# Fitting a helical minibinder to sirohydrochlorin cobaltochelatase

This site on sirohydrochlorin cobaltochelatase posed a problem of mixed chemistry. Arginines, histidines and acidic residues lay beside exposed hydrophobic side chains, so a binder had to cover greasy surface without stranding charges away from water. All structures and binding outcomes here were calculated, and none was measured.

Target sequence: MQIEQKVGMVIVDHGSRFAAANDMLVDVADMFKRVSGYAIVEPAHMELAEPSIPQAIAACVRQGATQVIVHPYFLSPGRHSTTDIPRITAEAAAEHPGVTCHVTAPLGVDEGIAKVMMERIKHCIGNQFDCEYCHHRGCSMAGKPAATTTH

Starting binder sequence: GNLTLEELKQILRDLRREEDRAVAEAGEDPDKQADAEEELHRIYDRVDDLIDENPQYEDELRAAAHEILYTN

Modelled complex:
Amino acid sequence: MQIEQKVGMVIVDHGSRFAAANDMLVDVADMFKRVSGYAIVEPAHMELAEPSIPQAIAACVRQGATQVIVHPYFLSPGRHSTTDIPRITAEAAAEHPGVTCHVTAPLGVDEGIAKVMMERIKHCIGNQFDCEYCHHRGCSMAGKPAATTTH
Amino acid sequence: GNLTLEELKQILRDLRREEDRAVAEAGEDPDKQADAEEELHRIYDRVDDLIDENPQYEDELRAAAHEILYTN
């Protein structure tokens, strides 16, 4: 067989009552698509928001995917990544004969995550504990502003 | 335990009221929304626990949770 399977990726979070949280996942999926080079990448929310997991799988299939890989965008394993998302994925996959679906592990423990943590820590220290994230959170170790500079 | 399905559904409705209050209190403030998310996740964990504790009603409780909490 010379024709490779087309892979669709679904990046999944829980979903939220708050649009900003749901929009963040869309940004994550967009970033992942750009970095990875996968042609077919769809965001999904397990609950509370569209697109749902079934909708995202269907979107991947409409784009020609024959294999759909669902990634739970969670820090650690839990009921959602080990039970709920696999169940929902299997139910959705049944609607698409000839398409296989798989669920990956969540982010978990990985050197890549540790590198992101290091960069966040370096940013905080490098801005003398007074950066765009710290002033939003009222960081008690933030350096003294030179003037009224933030909101 | 010994709760009827209707009593369990009422617990879900009470949890929906807690959810609605947390959302309303957060309003449009991103920092308050981030704090509210933590409370909402605890509420959803309680829904999951309720289902796990009542396996005789699993299908009914999943449907009820979807209708009561997970559909806006």

The 72-residue binder had three helices. In the starting model, the first two surrounded the target's loop residues R17 and F18, and the second ran past H14 and L48 to the helical R79. The third approached the target's D84 and R87, and the binder's tail lay against E47 and L48. All edits below are in the binder.

## 1. D52E

D52E was predicted to bind about as well as the start. In helix 2, the longer glutamate kept the salt bridge to the target's R79 and added some packing, while the binder's D31 paired with the target's R137. Either acid apparently served, and the edit was not kept.

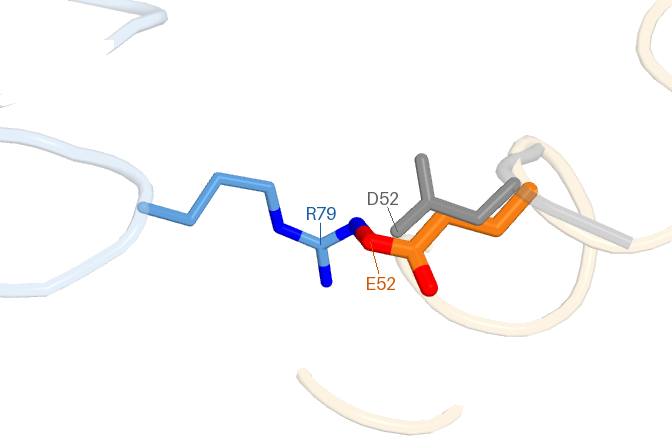
D52E beside the target's R79, with the old side chain in gray, the new one in orange and target residues in blue. Each close-up shows one of several predicted models, with close polar atoms joined by dashes; the text goes by what most predictions agree on, which may be fewer bonds.

## 2. Y70E

Y70E was expected to reduce affinity relative to the start. The tail tyrosine had rested against the target's E47 and L48, and with glutamate the complex could not be modelled reliably. Trading an aromatic ring for an acid next to another acid was a plausible cause.

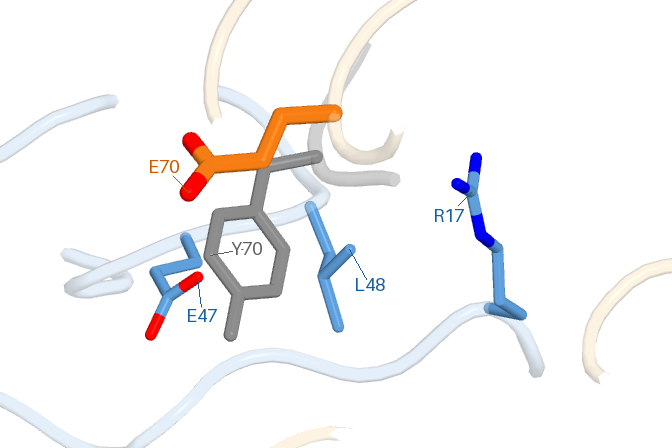
Y70E with the target's R17, E47 and L48.

## 3. R62E+Y70K

R62E+Y70K was predicted to bind worse than the start. K70 formed a salt bridge with the target's E47 but no longer covered L48. In helix 3, E62 gave up the arginine's contacts with the target's D84 and R87. The binder's D48 and D52 also lost contacts with R79, although D31 gained a bridge to R137. The new charge pairs did not appear to compensate, and neither edit could be blamed individually.

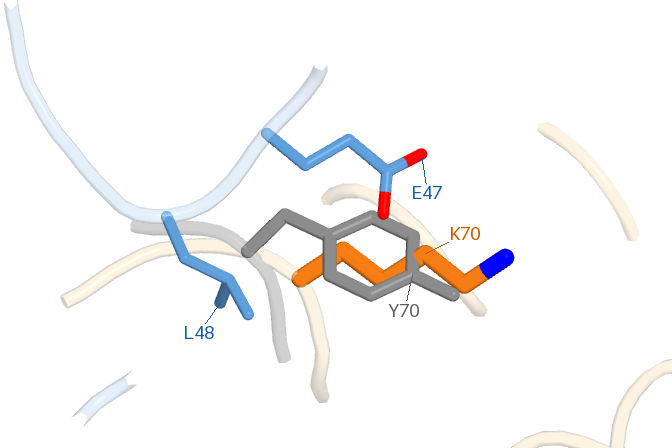
Y70K with the target's E47 and L48.

## 4. R16Y+L40E

With R16Y+L40E, predicted binding fell far below that of the start, and no dependable arrangement emerged. R16 in helix 1 had been near the target's like-charged R17, while L40 in helix 2 had pressed against R17 and F18. Burying a carboxylate beside phenylalanine could be costly, but losing R16 might also have mattered.

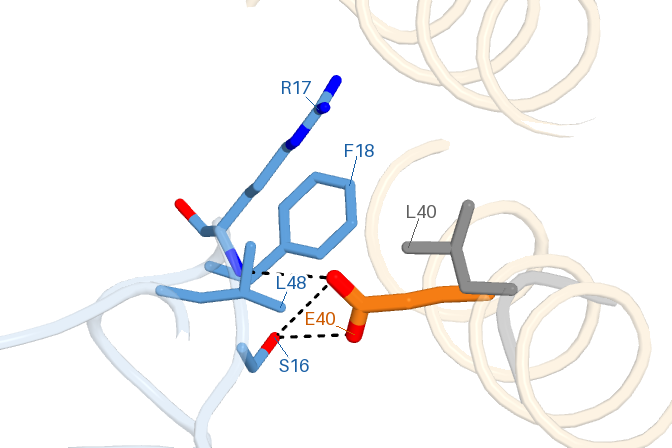
L40E with the target's S16, R17, F18 and L48.

## 5. Q33L+E37Y

Q33L+E37Y was expected to reduce affinity sharply from the start. Both original helix 2 residues had flanked the target's F18, and E37 had also hydrogen-bonded to S16. The mutant's placement was uncertain, so greasier side chains offered no evident advantage around this ring.

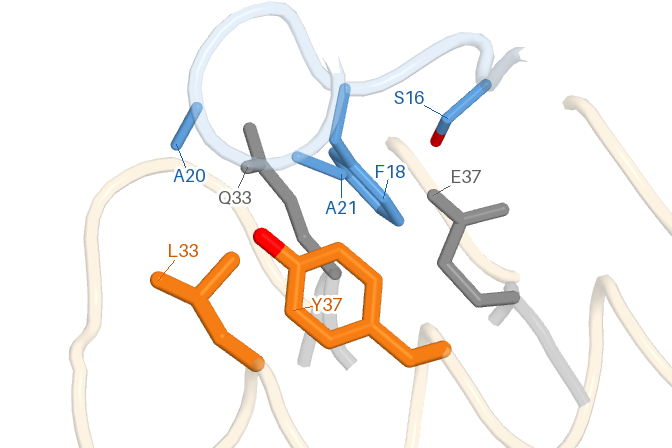
Q33L+E37Y with the target's S16, F18, A20 and A21.

## 6. Q33L

Q33L alone was also predicted to bind far worse than the start, again without a trustworthy pose. It was therefore sufficient for a large loss, leaving the effect of E37Y unknown. Glutamine may have suited the edge of the target's F18 because it could lie along the ring while keeping a polar tip in water.

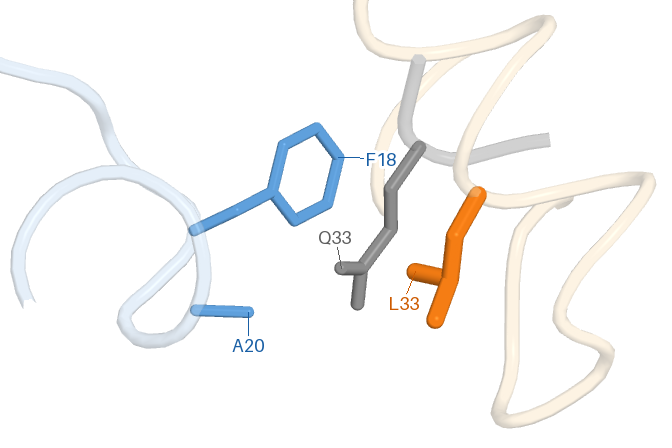
Q33L with the target's F18 and A20.

## 7. A22I+D35E+E58A

A22I+D35E+E58A was expected to enhance affinity and replaced the start as the best design so far. These positions, in helices 1, 2 and 3 respectively, made no persistent target contact before or after. The binder even lost L40's contact with the target's R17 and R62's bridge to D84. The contacts did not explain the gain. Glutamate and alanine are good helix formers, so an effect on the fold was conceivable.

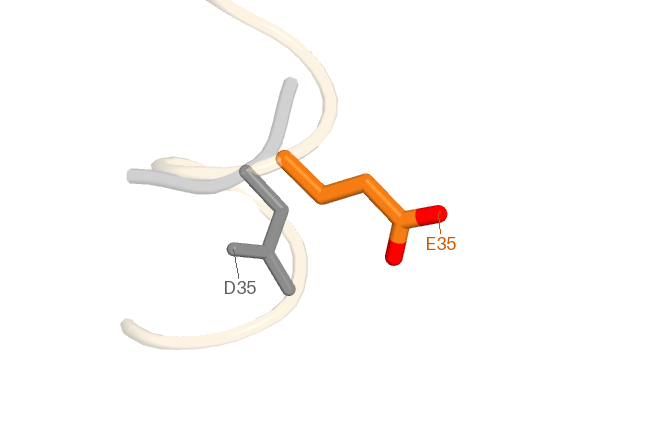
D35E, with no target residue near enough to be drawn.

## 8. H41F

H41F left predicted binding essentially level with the best design so far. The helix 2 histidine had not consistently reached the target, whereas phenylalanine met the target's H14. That ring contact brought no clear benefit by itself, and the edit was set aside.

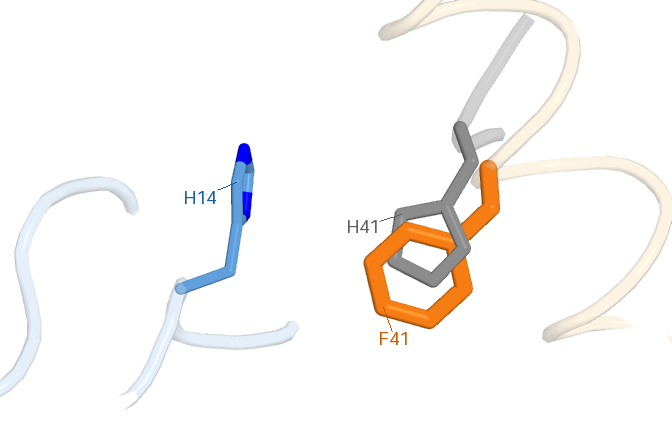
H41F with the target's H14.

## 9. Y70I

Y70I was predicted to bind worse than the best design so far. Isoleucine still touched the target's E47 and L48, so the partners alone did not explain the drop. Together with the glutamate and lysine mutants, it suggested that tyrosine's broad ring fitted this patch better than a charged or branched side chain.

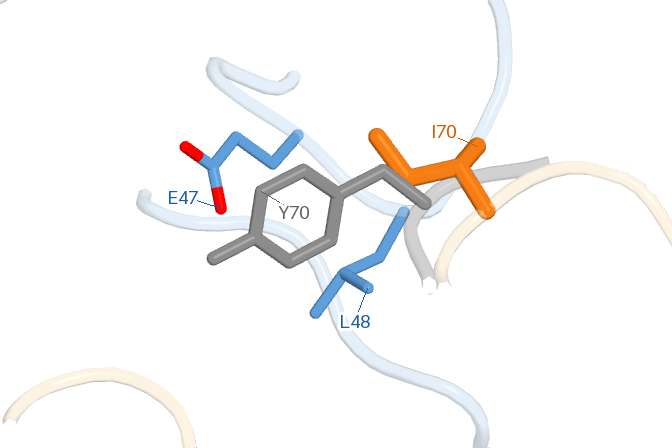
Y70I with the target's E47 and L48.

## 10. Y44W+H66Y

For Y44W+H66Y, affinity was expected to fall below that of the best design so far. In helix 2, tryptophan retained tyrosine's contacts with the target's H14 and L48. In helix 3, Y66 lost the hydrogen bond that histidine had made to the target's E47. The binder's E37 also slipped off F18, while D31 and H41 gained contacts with R137 and H14 respectively. Either the lost bond or the larger ring could have been responsible.

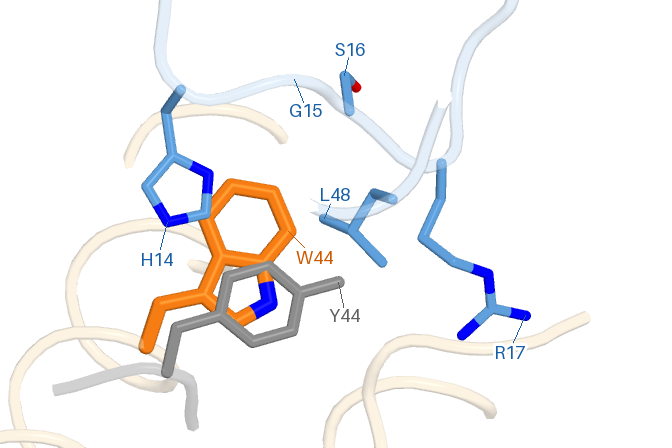
Y44W with the target's H14, G15, S16, R17 and L48.

## 11. E19D+H41F

E19D+H41F was predicted to bind better than the design from mutant 7, and both edits were carried forward. In helix 1, the shorter aspartate kept the salt bridge to the target's R17 but shed glutamate's packing against it. F41 again reached the target's H14. Since H41F alone had been neutral, the gain seemed to need E19D, whether by itself or in partnership. A shorter acid may have held the arginine with less loss of flexibility.

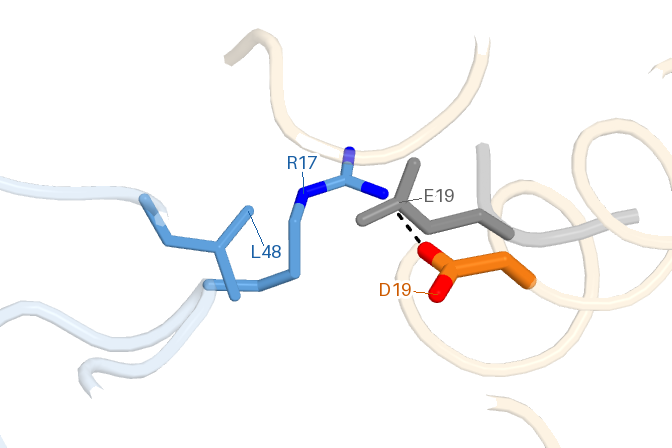
E19D with the target's R17 and L48.

## 12. H66K

H66K was expected to enhance affinity further, making it the best design so far. The hydrogen bond to the target's E47 became a salt bridge. Lysine is reliably charged near neutral pH, unlike histidine, which probably made it the better partner. This also fitted the earlier loss with Y66, which had not engaged E47.

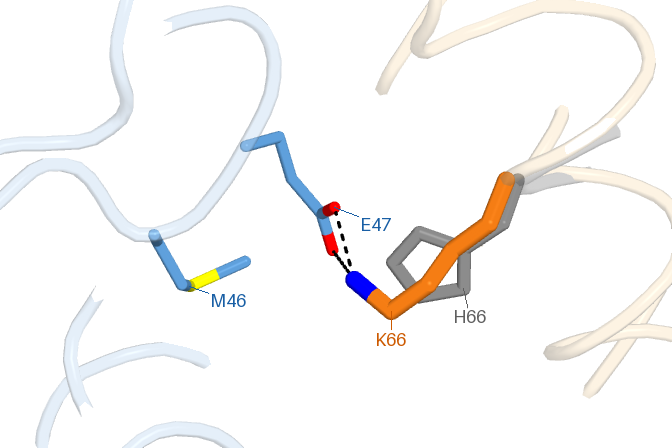
H66K with the target's M46 and E47.

## 13. D20Y+E37D+D52S

D20Y+E37D+D52S was predicted to bind far worse than the H66K design. Y20 in helix 1 abandoned the salt bridge to the target's R17, and S52 only grazed R79, whereas D37 preserved the contacts with S16 and F18. The binder's Y44 and L69 backbone picked up hydrogen bonds to R17, and D49 paired with R79, but N72 lost its bond to the target's L48 backbone. Removing acids from both arginines was the likeliest explanation, though the edits were not separated.

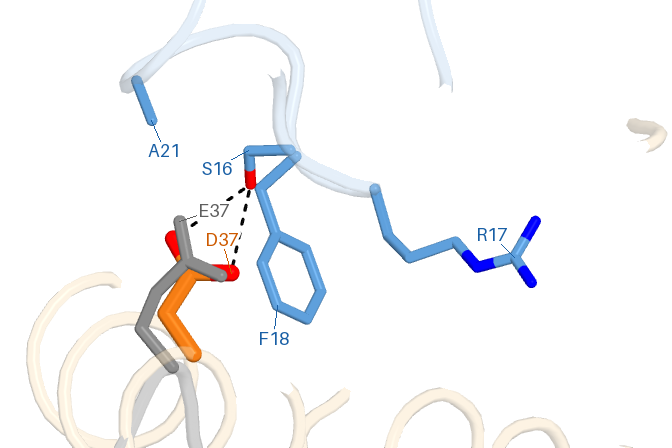
E37D with the target's S16, R17, F18 and A21.

## 14. D20Q+D48E

A large reduction in affinity was expected for D20Q+D48E against the best design so far. Neutral Q20 lost the bridge to the target's R17. In helix 2, E48 stayed against R79 and near the acidic D84, but the backbone hydrogen bond to R79 disappeared. The binder's Y44, L69 and T71 now bonded to R17, while N72 let go of both R17 and L48. Both replacements of D20 thus accompanied large losses and a rearranged tail, implicating its charge without proving the case.

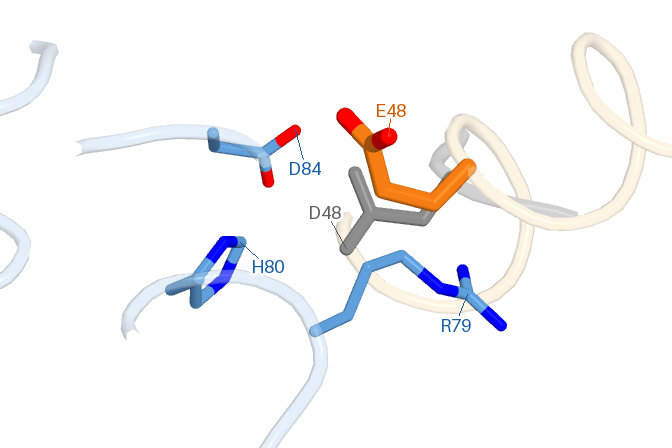
D48E with the target's R79, H80 and D84.

## 15. D19A+D31A

D19A+D31A was predicted to bind worse than the best design so far. A19 could form no salt bridge and scarcely reached the target's R17. Early in helix 2, A31 lost the packing and hydrogen bond that D31 had by then made with the target's H136. The binder's N72 also lost its bond to the target's L48. Either missing carboxylate could have accounted for the decline.

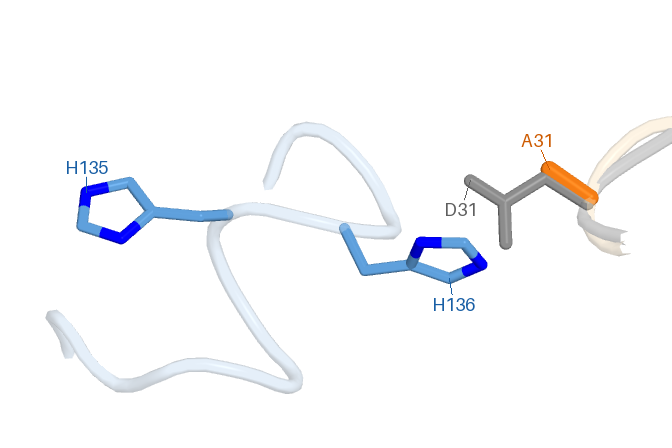
D31A with the target's H135 and H136.

## 16. D31P+L40F+Y70E

D31P+L40F+Y70E was expected to reduce affinity greatly relative to the best design so far, and its binding geometry was unresolved. Proline removed the acid facing the target's H136, phenylalanine may have crowded R17 and F18, and glutamate replaced the ring over E47 and L48. Only Y70E had been unfavorable when tried alone, on the starting design, so the other edits could not be judged.

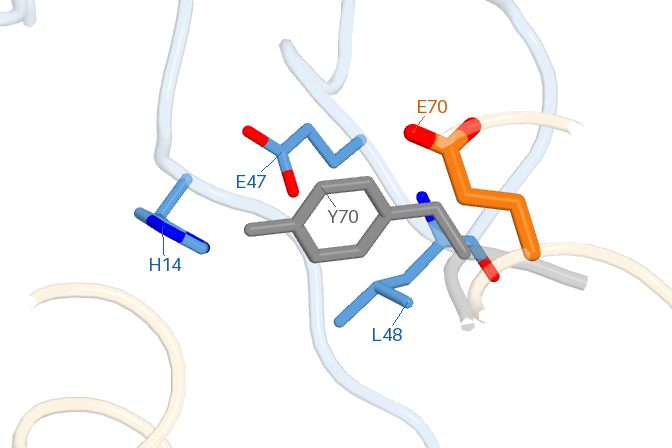
Y70E with the target's H14, E47 and L48.

## 17. R16M

R16M was predicted to bind far worse than the best design so far. Removing a positive charge near the target's R17 might have been expected to relieve repulsion. Instead, methionine made no lasting contact, the binder's K66 lost its bridge to E47, and N72 lost its bonds to R17 and L48. R16 may have helped position helix 3 and the tail, an inference also compatible with the loss in the R16Y-containing mutant.

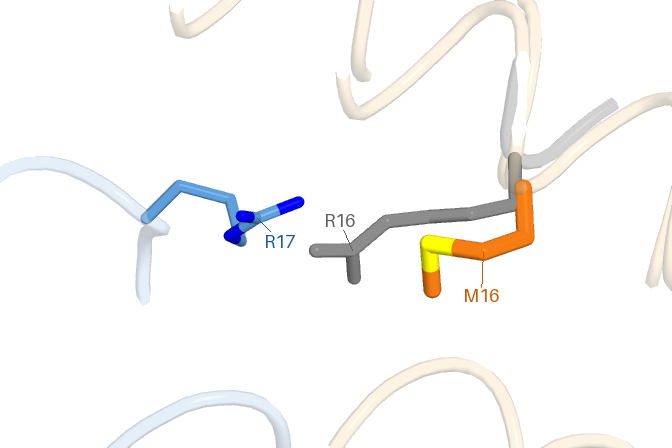
R16M with the target's R17.

## The resulting design

The best design overall came from mutant 12 and carried E19D+A22I+D35E+H41F+E58A+H66K. It was predicted to bind far better than the start, with a confidently modelled interface.

Final binder sequence: GNLTLEELKQILRDLRREDDRIVAEAGEDPDKQAEAEEELFRIYDRVDDLIDENPQYADELRAAAKEILYTN

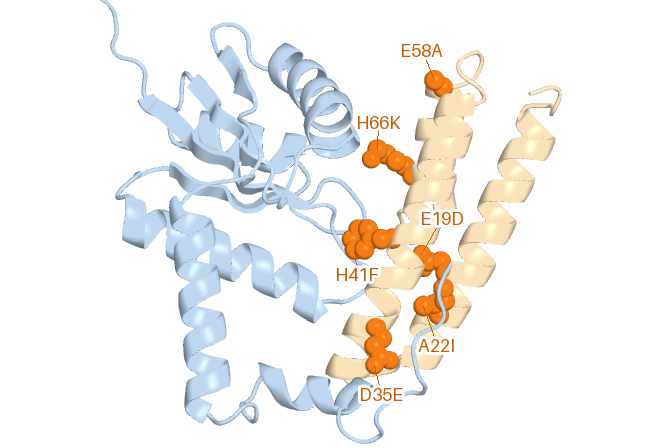
The final complex, with the target in pale blue, the binder in pale orange and side chains that differ from the start as orange spheres.

## What this target wanted from a binder

The predictions favored acids at binder positions 19 and 20 facing the target's R17, with aspartate at both in the best design. The target's F18 sat among V23, A26, Q33, A36, E37 and L40, a pocket that was only partly hydrophobic. Lysine was preferred at 66 for the target's E47, and tyrosine at 70 for E47 and L48. Aromatic F41 and Y44 covered the target's H14, although F41 alone added little. At the margins, D31 met the target's H136, and D48 and D52 met R79, with glutamate tolerated at 52.

The clearest edits to avoid were R16M, Q33L, Y70E and Y70I, each predicted to weaken binding by itself. Neutralizing the acids around the target's R17 or replacing the binder's L40 also looked unfavorable, though only in combinations. The models favored keeping R16 despite its like-charged neighbor, so an apparent repulsion was not sufficient reason to remove a residue.